# Editing a nanobody against the sigma factor SigM

The starting design is a nanobody modelled against SigM, an RNA polymerase sigma factor from Bacilli. Residues are numbered sequentially along each chain, without an antibody numbering scheme.

Target: MNTEEVYQEYGDFIFKYLLTLTNNSQTAEELTQETFYQAIKSIDNFHNNGRAKFSTWLCAIAKNVWLQELHKEKKRKQLEESLQNEDTLSYHLEEEYFKKENKINFFKQAHQLDEKKREIIYLRLLGDLSFKEIGLIFGESENWARVTFYRAKQQLRKGGQKE

Starting nanobody: QVQLQESGGGLVQAGGSLRLSCAASGTESFPLSAGWYRQAPGKEREFVAAINWPGITNYADSVKGRFTISRDNAKNTVYLQMNSLKPEDTAVYYCAVGKRGFIYDGDYDYWGQGTQVTVSS

Predicted complex (target, then binder):
């Protein structure tokens, strides 16, 4: 695996995917690096047990890297016995990283969606992944991915009309 | 109904090797995550190793560098190669599999009945 070539081709895509999950550019950058490190370690599995195209496989690794970070945060939060700051007061996607995408309207309103719906919008519209491939990333069926995507689209349209 | 069949356990001298296998059947699709746990007498069941469909692995510190988890999706089978075995590795080893593809969830849907590994000094 030529690490430099793979990073040049896929680095921006994986960074933006992780940005939709973390909403923190520093964290997204750190997890991007970890994603490519894990990809190098797992490349034989991709070649030997091939299940999806390379970009889909990378997204699955990125999601796992993010989930590992989430587990660490949950454990730390439990130990601190915080009263919980309120649920994230508002989710604000860093839209400036998506300015040159031709689907910007969906991302301007993405903060209205729950995490799964935001993720599916990114994977489908910017990642150009099939619903079958999205299902693999979530551990769900193709039909689940299709239904969830259309619900997310519908919510974005209704959110634009709020009244 | 998913059924798990572990094999490869037994008695081995310290420093030796064993390969555990866990074959999944009764599923229309392969499990997306799989892991090995172990339980020695009088102790709690503890995590050993896990692997998911993209190939991300995780190991307990006590087995890193000695154990290797792998999977063969065509055979619906997960393996645990155990090298440089120590008496402390003596336990019943359990295979677990889940339909979710994430090894950090810790929530497995199906568990095997276990296979005994005994490492003599």
């Amino acid at each position: 695996m030529n690490t430099e070539e793979v990073y040049q081709e896929y680095g921006d895509f994986i960074f933006k995917y992780l940005l939709t999950l973390t909403n923190n550019s520093q964290t997204a950058e750190e997890l991007t690096q970890e994603t490519f490190y894990q990809a190098i370690k797992s490349i034989d599995n991709f070649h030997n047990n091939g299940r999806a195209k390379f970009s889909t496989w990378l997204c699955a690794i990125a999601k796992n890297v993010w989930l590992q970070e989430l587990h660490k945060e949950k454990k730390r939060k439990q130990l601190e016995e915080s009263l919980q700051n309120e649920d994230t007061l508002s989710y604000h996607l860093e839209e400036e990283y998506f300015k040159k995408e031709n689907k910007i309207n969906f991302f301007k309103q993405a903060h209205q969606l729950d995490e799964k719906k935001r993720e599916i919008i990114y994977l489908r519209l910017l990642g150009d992944l099939s619903f079958k491939e999205i299902g693999l990333i979530f551990g769900e069926s193709e039909n689940w991915a299709r239904v969830t995507f259309y619900r997310a689209k519908q919510q974005l349209r209704k959110g634009g009309q709020k009244e | 109904q998913v059924q798990l069949q572990e094999s490869g356990g037994g008695l081995v001298q310290a420093g030796g090797s064993l390969r555990l296998s866990c074959a999944a059947s009764g599923t229309e699709s392969f499990p997306l995550s799989a892991g090995w746990y172990r339980q020695a007498p009088g102790k709690e069941r503890e995590f050993v190793a896990a692997i998911n469909w993209p190939g991300i692995t995780n190991y307990a510190d006590s087995v890193k560098g000695r154990f290797t988890i792998s999977r063969d999706n065509a055979k619906n089978t997960v393996y645990l190669q155990m090298n440089s075995l120590k008496p402390e590795d003596t336990a019943v080893y359990y295979c677990a599999v889940g339909k979710r593809g994430f090894i950090y969830d810790g929530d497995y849907d199906y568990w095997g009945q276990g296979t005994q590994v005994t490492v003599s000094s």

The nanobody's CDR2 loop lies against target Trp57, Ala60, Ile61 and Asn64, with its Trp53 also reaching target Leu136. In CDR3, Phe102 and Tyr104 cover the target helix from Lys63 to His71, while Leu32 of CDR1 rests on target Gly139.

All structures and effects described here are computed predictions of the interface, not measurements. Each variant carries several nanobody edits and is compared with the parent, the best design up to that point.

## Lys99 to Gly, Ile103 to Leu, Tyr104 to Asn

Predicted binding is much weaker after these CDR3 edits, and no reliable pose emerges. Lys99 and Ile103 only graze the target, but Tyr104 lies against target Leu67, Gln68 and His71 and hydrogen-bonds to Gln68. The smaller asparagine may leave that surface uncovered.

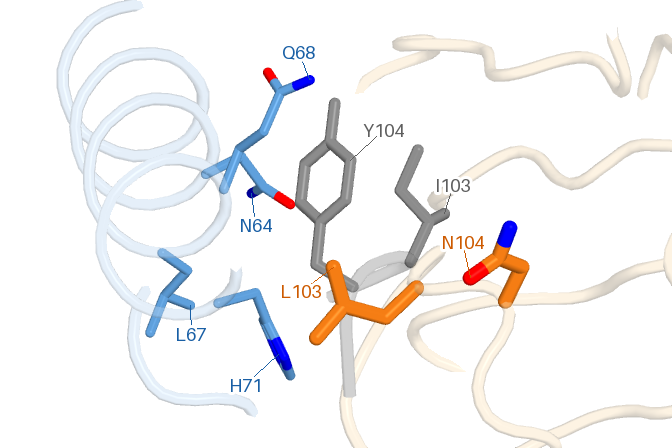
Tyr104 to Asn and Ile103 to Leu, overlaid on the parent's pose near target Leu67, Gln68 and His71, with old side chains gray, new ones orange and target residues blue. Here and below, any dashes link polar atoms that lie close in one sampled model; the discussion ignores those that don't recur across predictions.

## Phe30 to Tyr, Gly55 to Ser, Gly101 to His

This variant, edited in all three loops, has much weaker predicted binding and an uncertain placement. Phe30 and Gly101 scarcely meet the target in the parent, whereas the Gly55 backbone hydrogen-bonds to target Ser42. A side chain there might disturb CDR2.

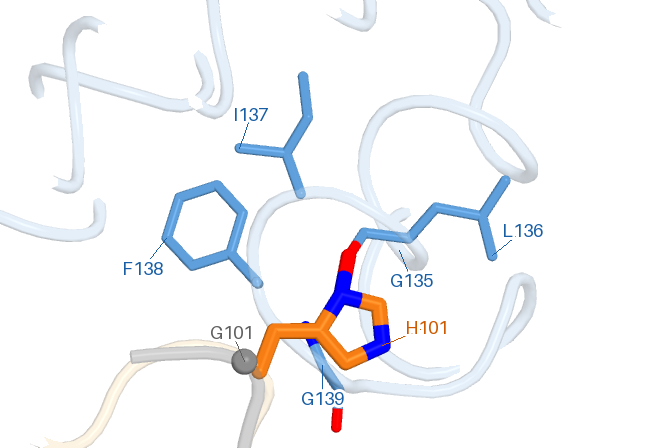
Gly101 to His beside target Gly135 to Gly139.

## Trp53 to Leu, Gly55 to Leu, Gly101 to Thr

Predicted binding falls sharply, leaving no dependable pose. Trp53 spans target Ala52, Trp57, Ala60 and Leu136 and hydrogen-bonds to the Leu136 backbone. Leucine lacks both the broad ring and its hydrogen-bond donor, though losing either glycine could also matter.

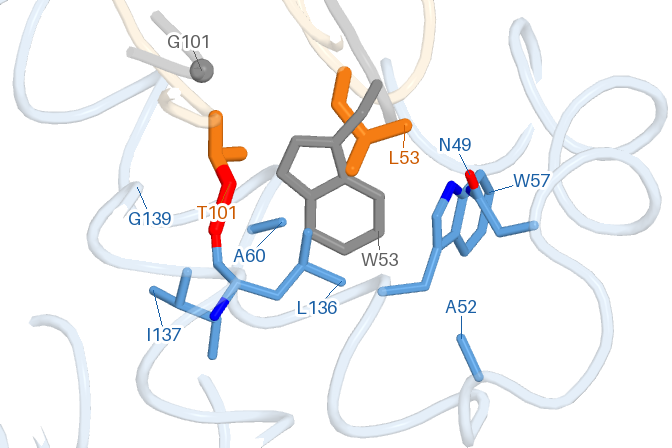
Trp53 to Leu and Gly101 to Thr near target Trp57, Ala60 and Leu136.

## Ile56 to Leu, Gly101 to Tyr, Tyr104 to Glu

Predicted binding is stronger, and this variant becomes the parent. In a shifted pose, Tyr101 packs against target Ala60, Lys63, Asn64, Leu67 and Ile137 and hydrogen-bonds to the Ile137 backbone. Its ring and hydroxyl bridge two target segments, plausibly explaining the gain. Glu104 trades tyrosine's contacts for a hydrogen bond to target His71, and Leu56 keeps target Asn64 but leaves Ile61.

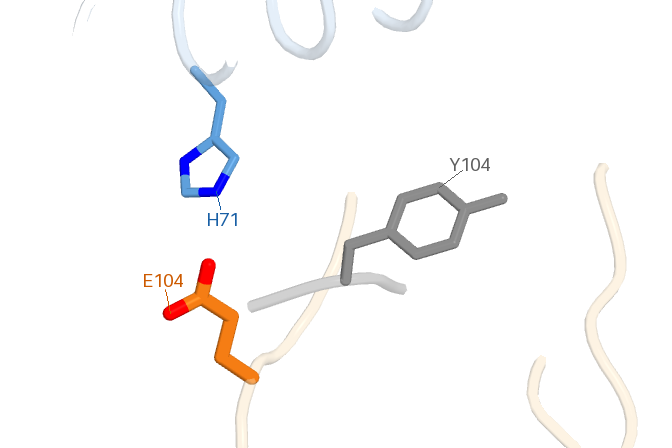
Tyr104 to Glu beside target His71, with the old binder overlaid on the new pose.

## Phe30 to His, Arg100 to Glu, Phe102 to Ile, Tyr108 to Phe

These edits strengthen predicted binding and are carried forward. In CDR1, where Phe30 had no steady contact, the polar His30 ring hydrogen-bonds to the backbone of target Leu136 and packs on Leu136 and Gly139, a likely contribution. Ile102 preserves phenylalanine's contacts with target Leu67, Gln68 and His71. Positions 100 and 108 make no lasting contact before or after.

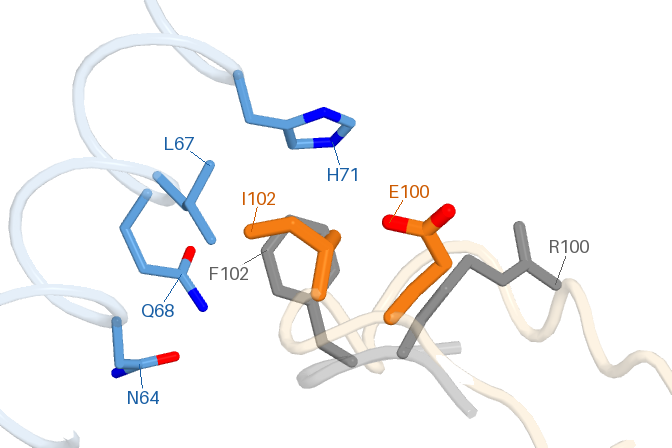
Phe102 to Ile and Arg100 to Glu, with target Leu67, Gln68 and His71.

## His30 to Phe, Pro54 to Thr, Tyr101 to Arg

The result is far weaker predicted binding. The pose shifts, and the backbone hydrogen bonds to target Leu136 and Ile137 vanish with His30 and Tyr101, suggesting a loosened hold on that segment. Arg101 retains only target Asn64 and Leu67, while Thr54 keeps the backbone bond to target Trp57 but loses Ala60.

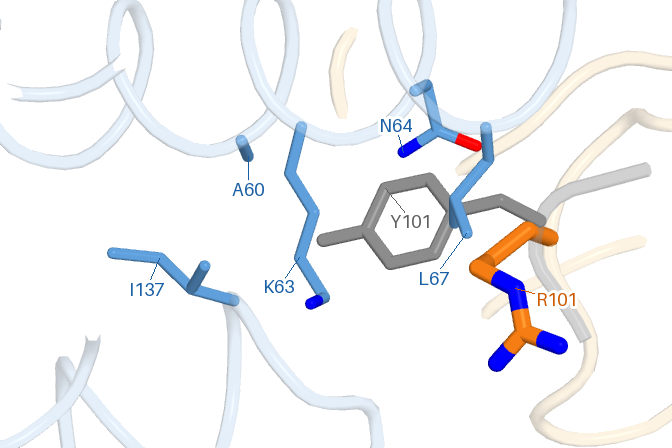
Tyr101 to Arg near target Lys63, Asn64, Leu67 and Ile137.

## His30 to Ser, Trp53 to Arg, Tyr101 to Leu, Glu104 to Ser

Predicted binding is much weaker, with no trustworthy pose. Three rings that contact target Leu136 or Ile137 disappear together, and arginine brings charge to the nonpolar patch under Trp53. The parent's Glu104 hydrogen bond, now to target Gln68, may also be beyond serine's reach.

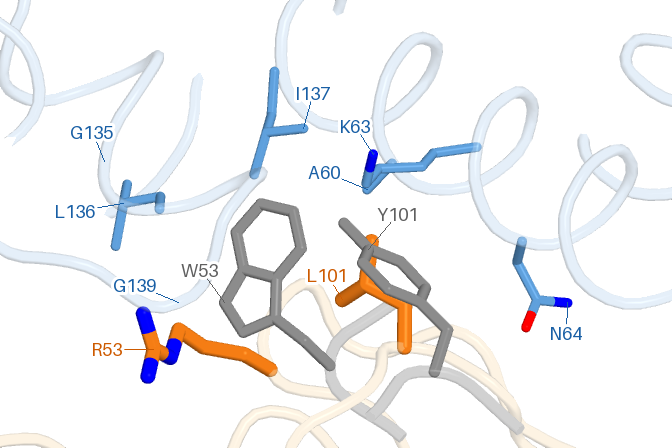
Tyr101 to Leu and Trp53 to Arg near target Ala60, Leu136 and Ile137.

## Glu28 to Asp, Leu32 to Tyr, Tyr101 to Trp

Here predicted binding drops steeply and the placement is unresolved. In CDR1, Glu28 touches target Ser141, and Leu32 fits against target Phe138 and Gly139. Larger rings at 32 and 101 could crowd the interface, and tryptophan lacks the hydroxyl suited to the target Ile137 backbone.

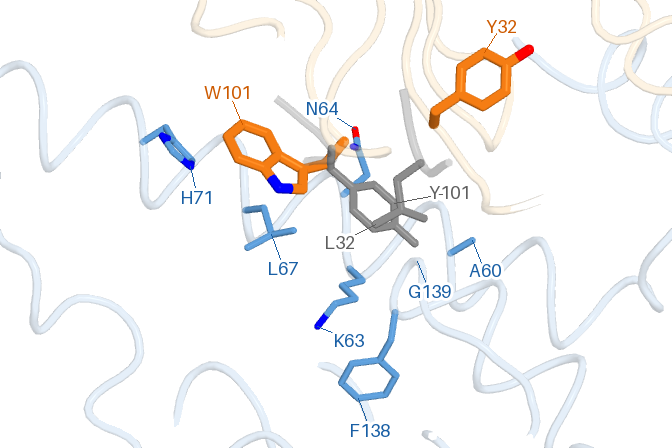
Tyr101 to Trp and Leu32 to Tyr near target Leu67, Phe138 and Gly139.

## Leu32 to Asn, Gly55 to Asn, Tyr101 to Glu

Much weaker predicted binding follows, without a credible pose. Polar side chains probably replace the packing of Leu32 and Tyr101 poorly, and glutamate's carboxylate cannot donate a hydrogen bond to a backbone carbonyl. Asparagine may also upset the position 55 backbone, bonded in the parent to target Asn45.

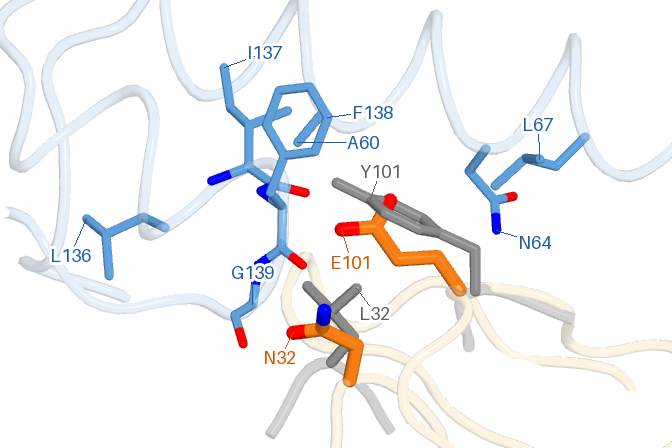
Tyr101 to Glu and Leu32 to Asn near target Leu67, Ile137 and Phe138.

## His30 to Ile, Tyr101 to Val, Glu104 to Tyr

This combination greatly weakens predicted binding. Ile30 only brushes target Arg51, and the short Val101 contacts only target Asn64, so their hydrogen bonds to target Leu136 and Ile137 are gone. Tyr104 packs against target Gln68 and His71, apparently without compensating.

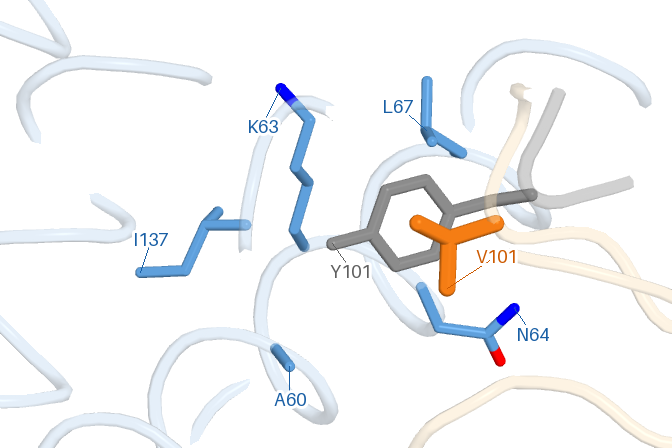
Tyr101 to Val near target Ala60, Asn64 and Ile137.

## Ser29 to Gln, Asn52 to Ser, Asp107 to Glu

Predicted binding grows stronger, making this the new parent. Two longer side chains find partners where there was no steady contact: Gln29 in CDR1 packs on and hydrogen-bonds to target Glu140, and Glu107 in CDR3 meets target His71. Their added reach may account for the gain. Ser52 in CDR2 keeps asparagine's hydrogen bond to target Asn64.

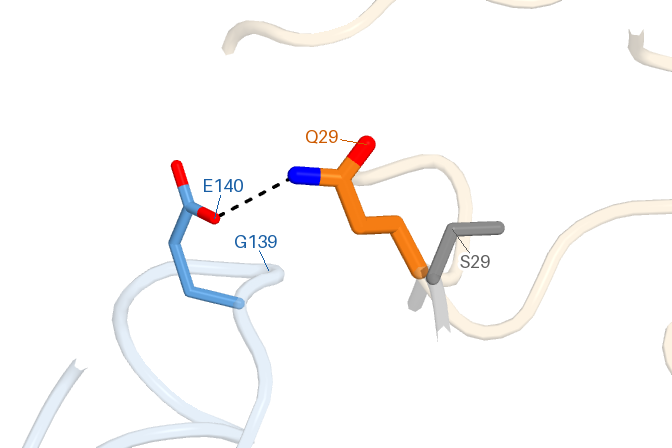
Ser29 to Gln beside target Gly139 and Glu140.

## His30 to Tyr, Pro54 to Tyr, Tyr101 to Trp, Glu107 to Ser

The variant's predicted binding is far weaker and its pose indeterminate. Pro54 nestles against target Ala60, Ile61 and Asn64, where tyrosine may not fit. The other edits remove the side chains bonded to target Leu136 and Ile137 and shorten one touching target His71.

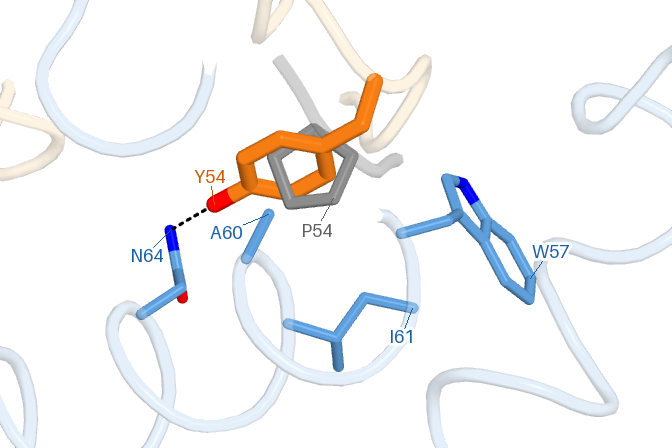
Pro54 to Tyr near target Trp57, Ala60, Ile61 and Asn64.

## Leu56 to Phe, Tyr101 to Arg, Ile102 to Leu

Predicted binding weakens greatly, and the complex cannot be placed reliably. Leu56 sits against target Gln38, Ile61 and Asn64, and Ile102 against target Leu67, Gln68 and His71. Their replacements remain hydrophobic but differ in shape, while arginine may again miss tyrosine's bridging contacts.

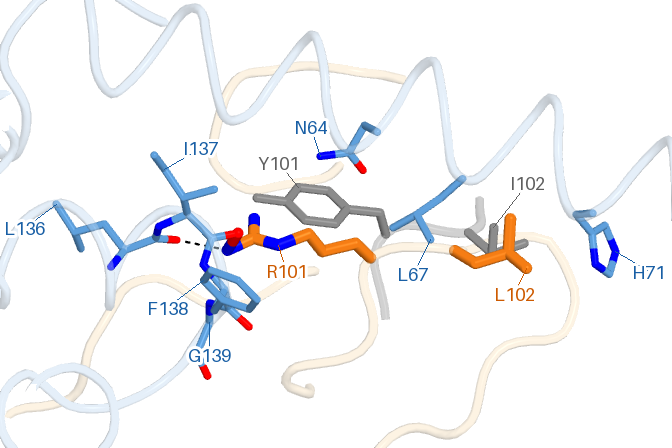
Tyr101 to Arg and Ile102 to Leu near target Leu67, His71 and Ile137.

## Trp53 to Phe, Leu56 to Trp, Tyr101 to Gly

These edits leave predicted binding much weaker, with no convincing pose. Phenylalanine offers less surface to target Ala52, Ala60 and Leu136, tryptophan may crowd target Ile61, and glycine removes the bridging side chain entirely.

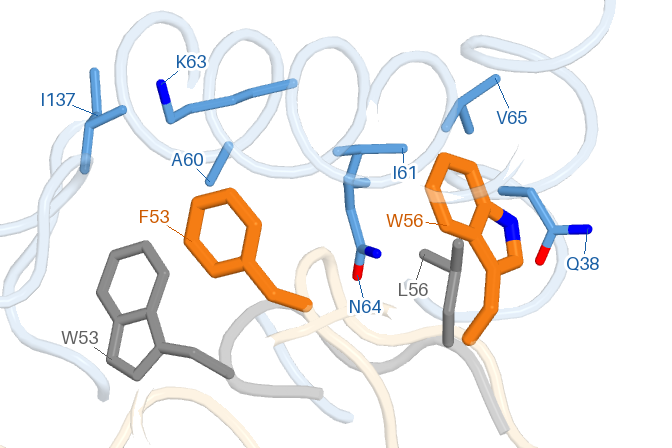
Leu56 to Trp and Trp53 to Phe, overlaid on the parent's pose near target Gln38, Ala60 and Ile61.

## Gln29 to Ser, Ser52 to Asn, Tyr101 to Gly, Ile103 to Leu

Predicted binding is weaker, so the parent stands. Ser29 and Asn52 still hydrogen-bond to target Glu140 and Asn64, respectively, although Ser29 loses the packing. Gly101 keeps only a backbone bond to target Asn64, and Leu103 loses its predecessor's backbone bond to target Gln68. These lost contacts probably contribute together.

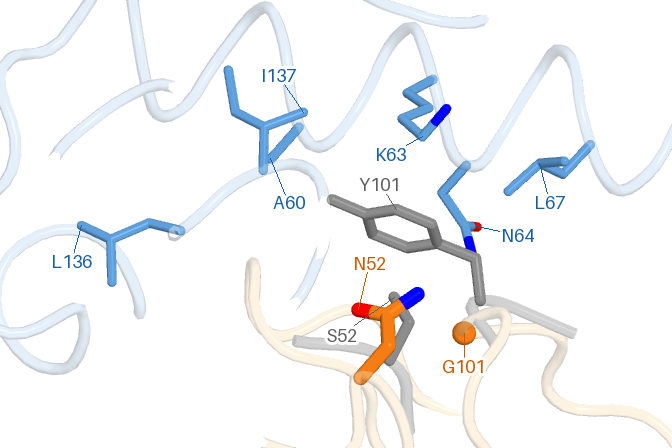
Tyr101 to Gly and Ser52 to Asn near target Lys63, Asn64 and Ile137.

## The resulting design and the target's preferences

The best design comes from the variant with Ser29 to Gln, Asn52 to Ser and Asp107 to Glu, built on the two earlier retained sets of edits. Its interface is confidently modelled, and its predicted binding is far stronger than the starting design's.

Final nanobody: QVQLQESGGGLVQAGGSLRLSCAASGTEQHPLSAGWYRQAPGKEREFVAAISWPGLTNYADSVKGRFTISRDNAKNTVYLQMNSLKPEDTAVYYCAVGKEYIIEDGEFDYWGQGTQVTVSS

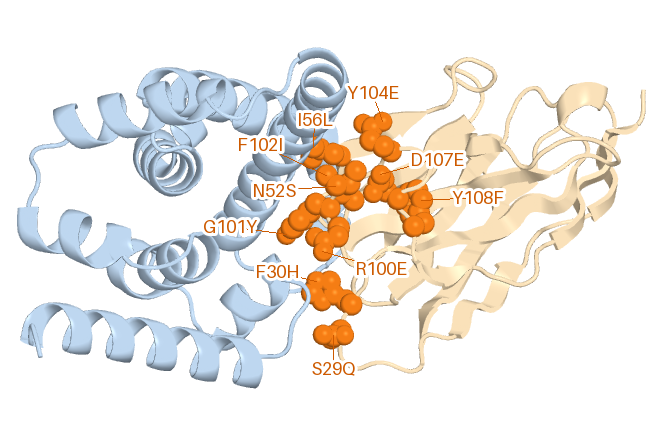
The final complex, with the target pale blue, the nanobody pale orange and side chains differing from the start as orange spheres.

No edit was tested alone, so individual roles remain inferences. The predictions favor a binder that holds both the target helix around Asn64 and the segment from Leu136 to Glu140. Nanobody Tyr101 links them with a ring and a hydroxyl, and every variant replacing it has weaker predicted binding. CDR1 grips the latter segment through a small polar ring at 30, leucine at 32 and a long amide at 29.

Along the helix, the predictions favor the broad Trp53, compact Pro54, a small hydrogen-bonding residue at 52, aliphatic side chains at 56 and 102, and glutamates at 104 and 107 near target His71. They argue for avoiding side chains at Gly55, added bulk at 32, 54 or 56, and replacements for His30 or Tyr101 that give up the hydrogen bonds to the target's backbone.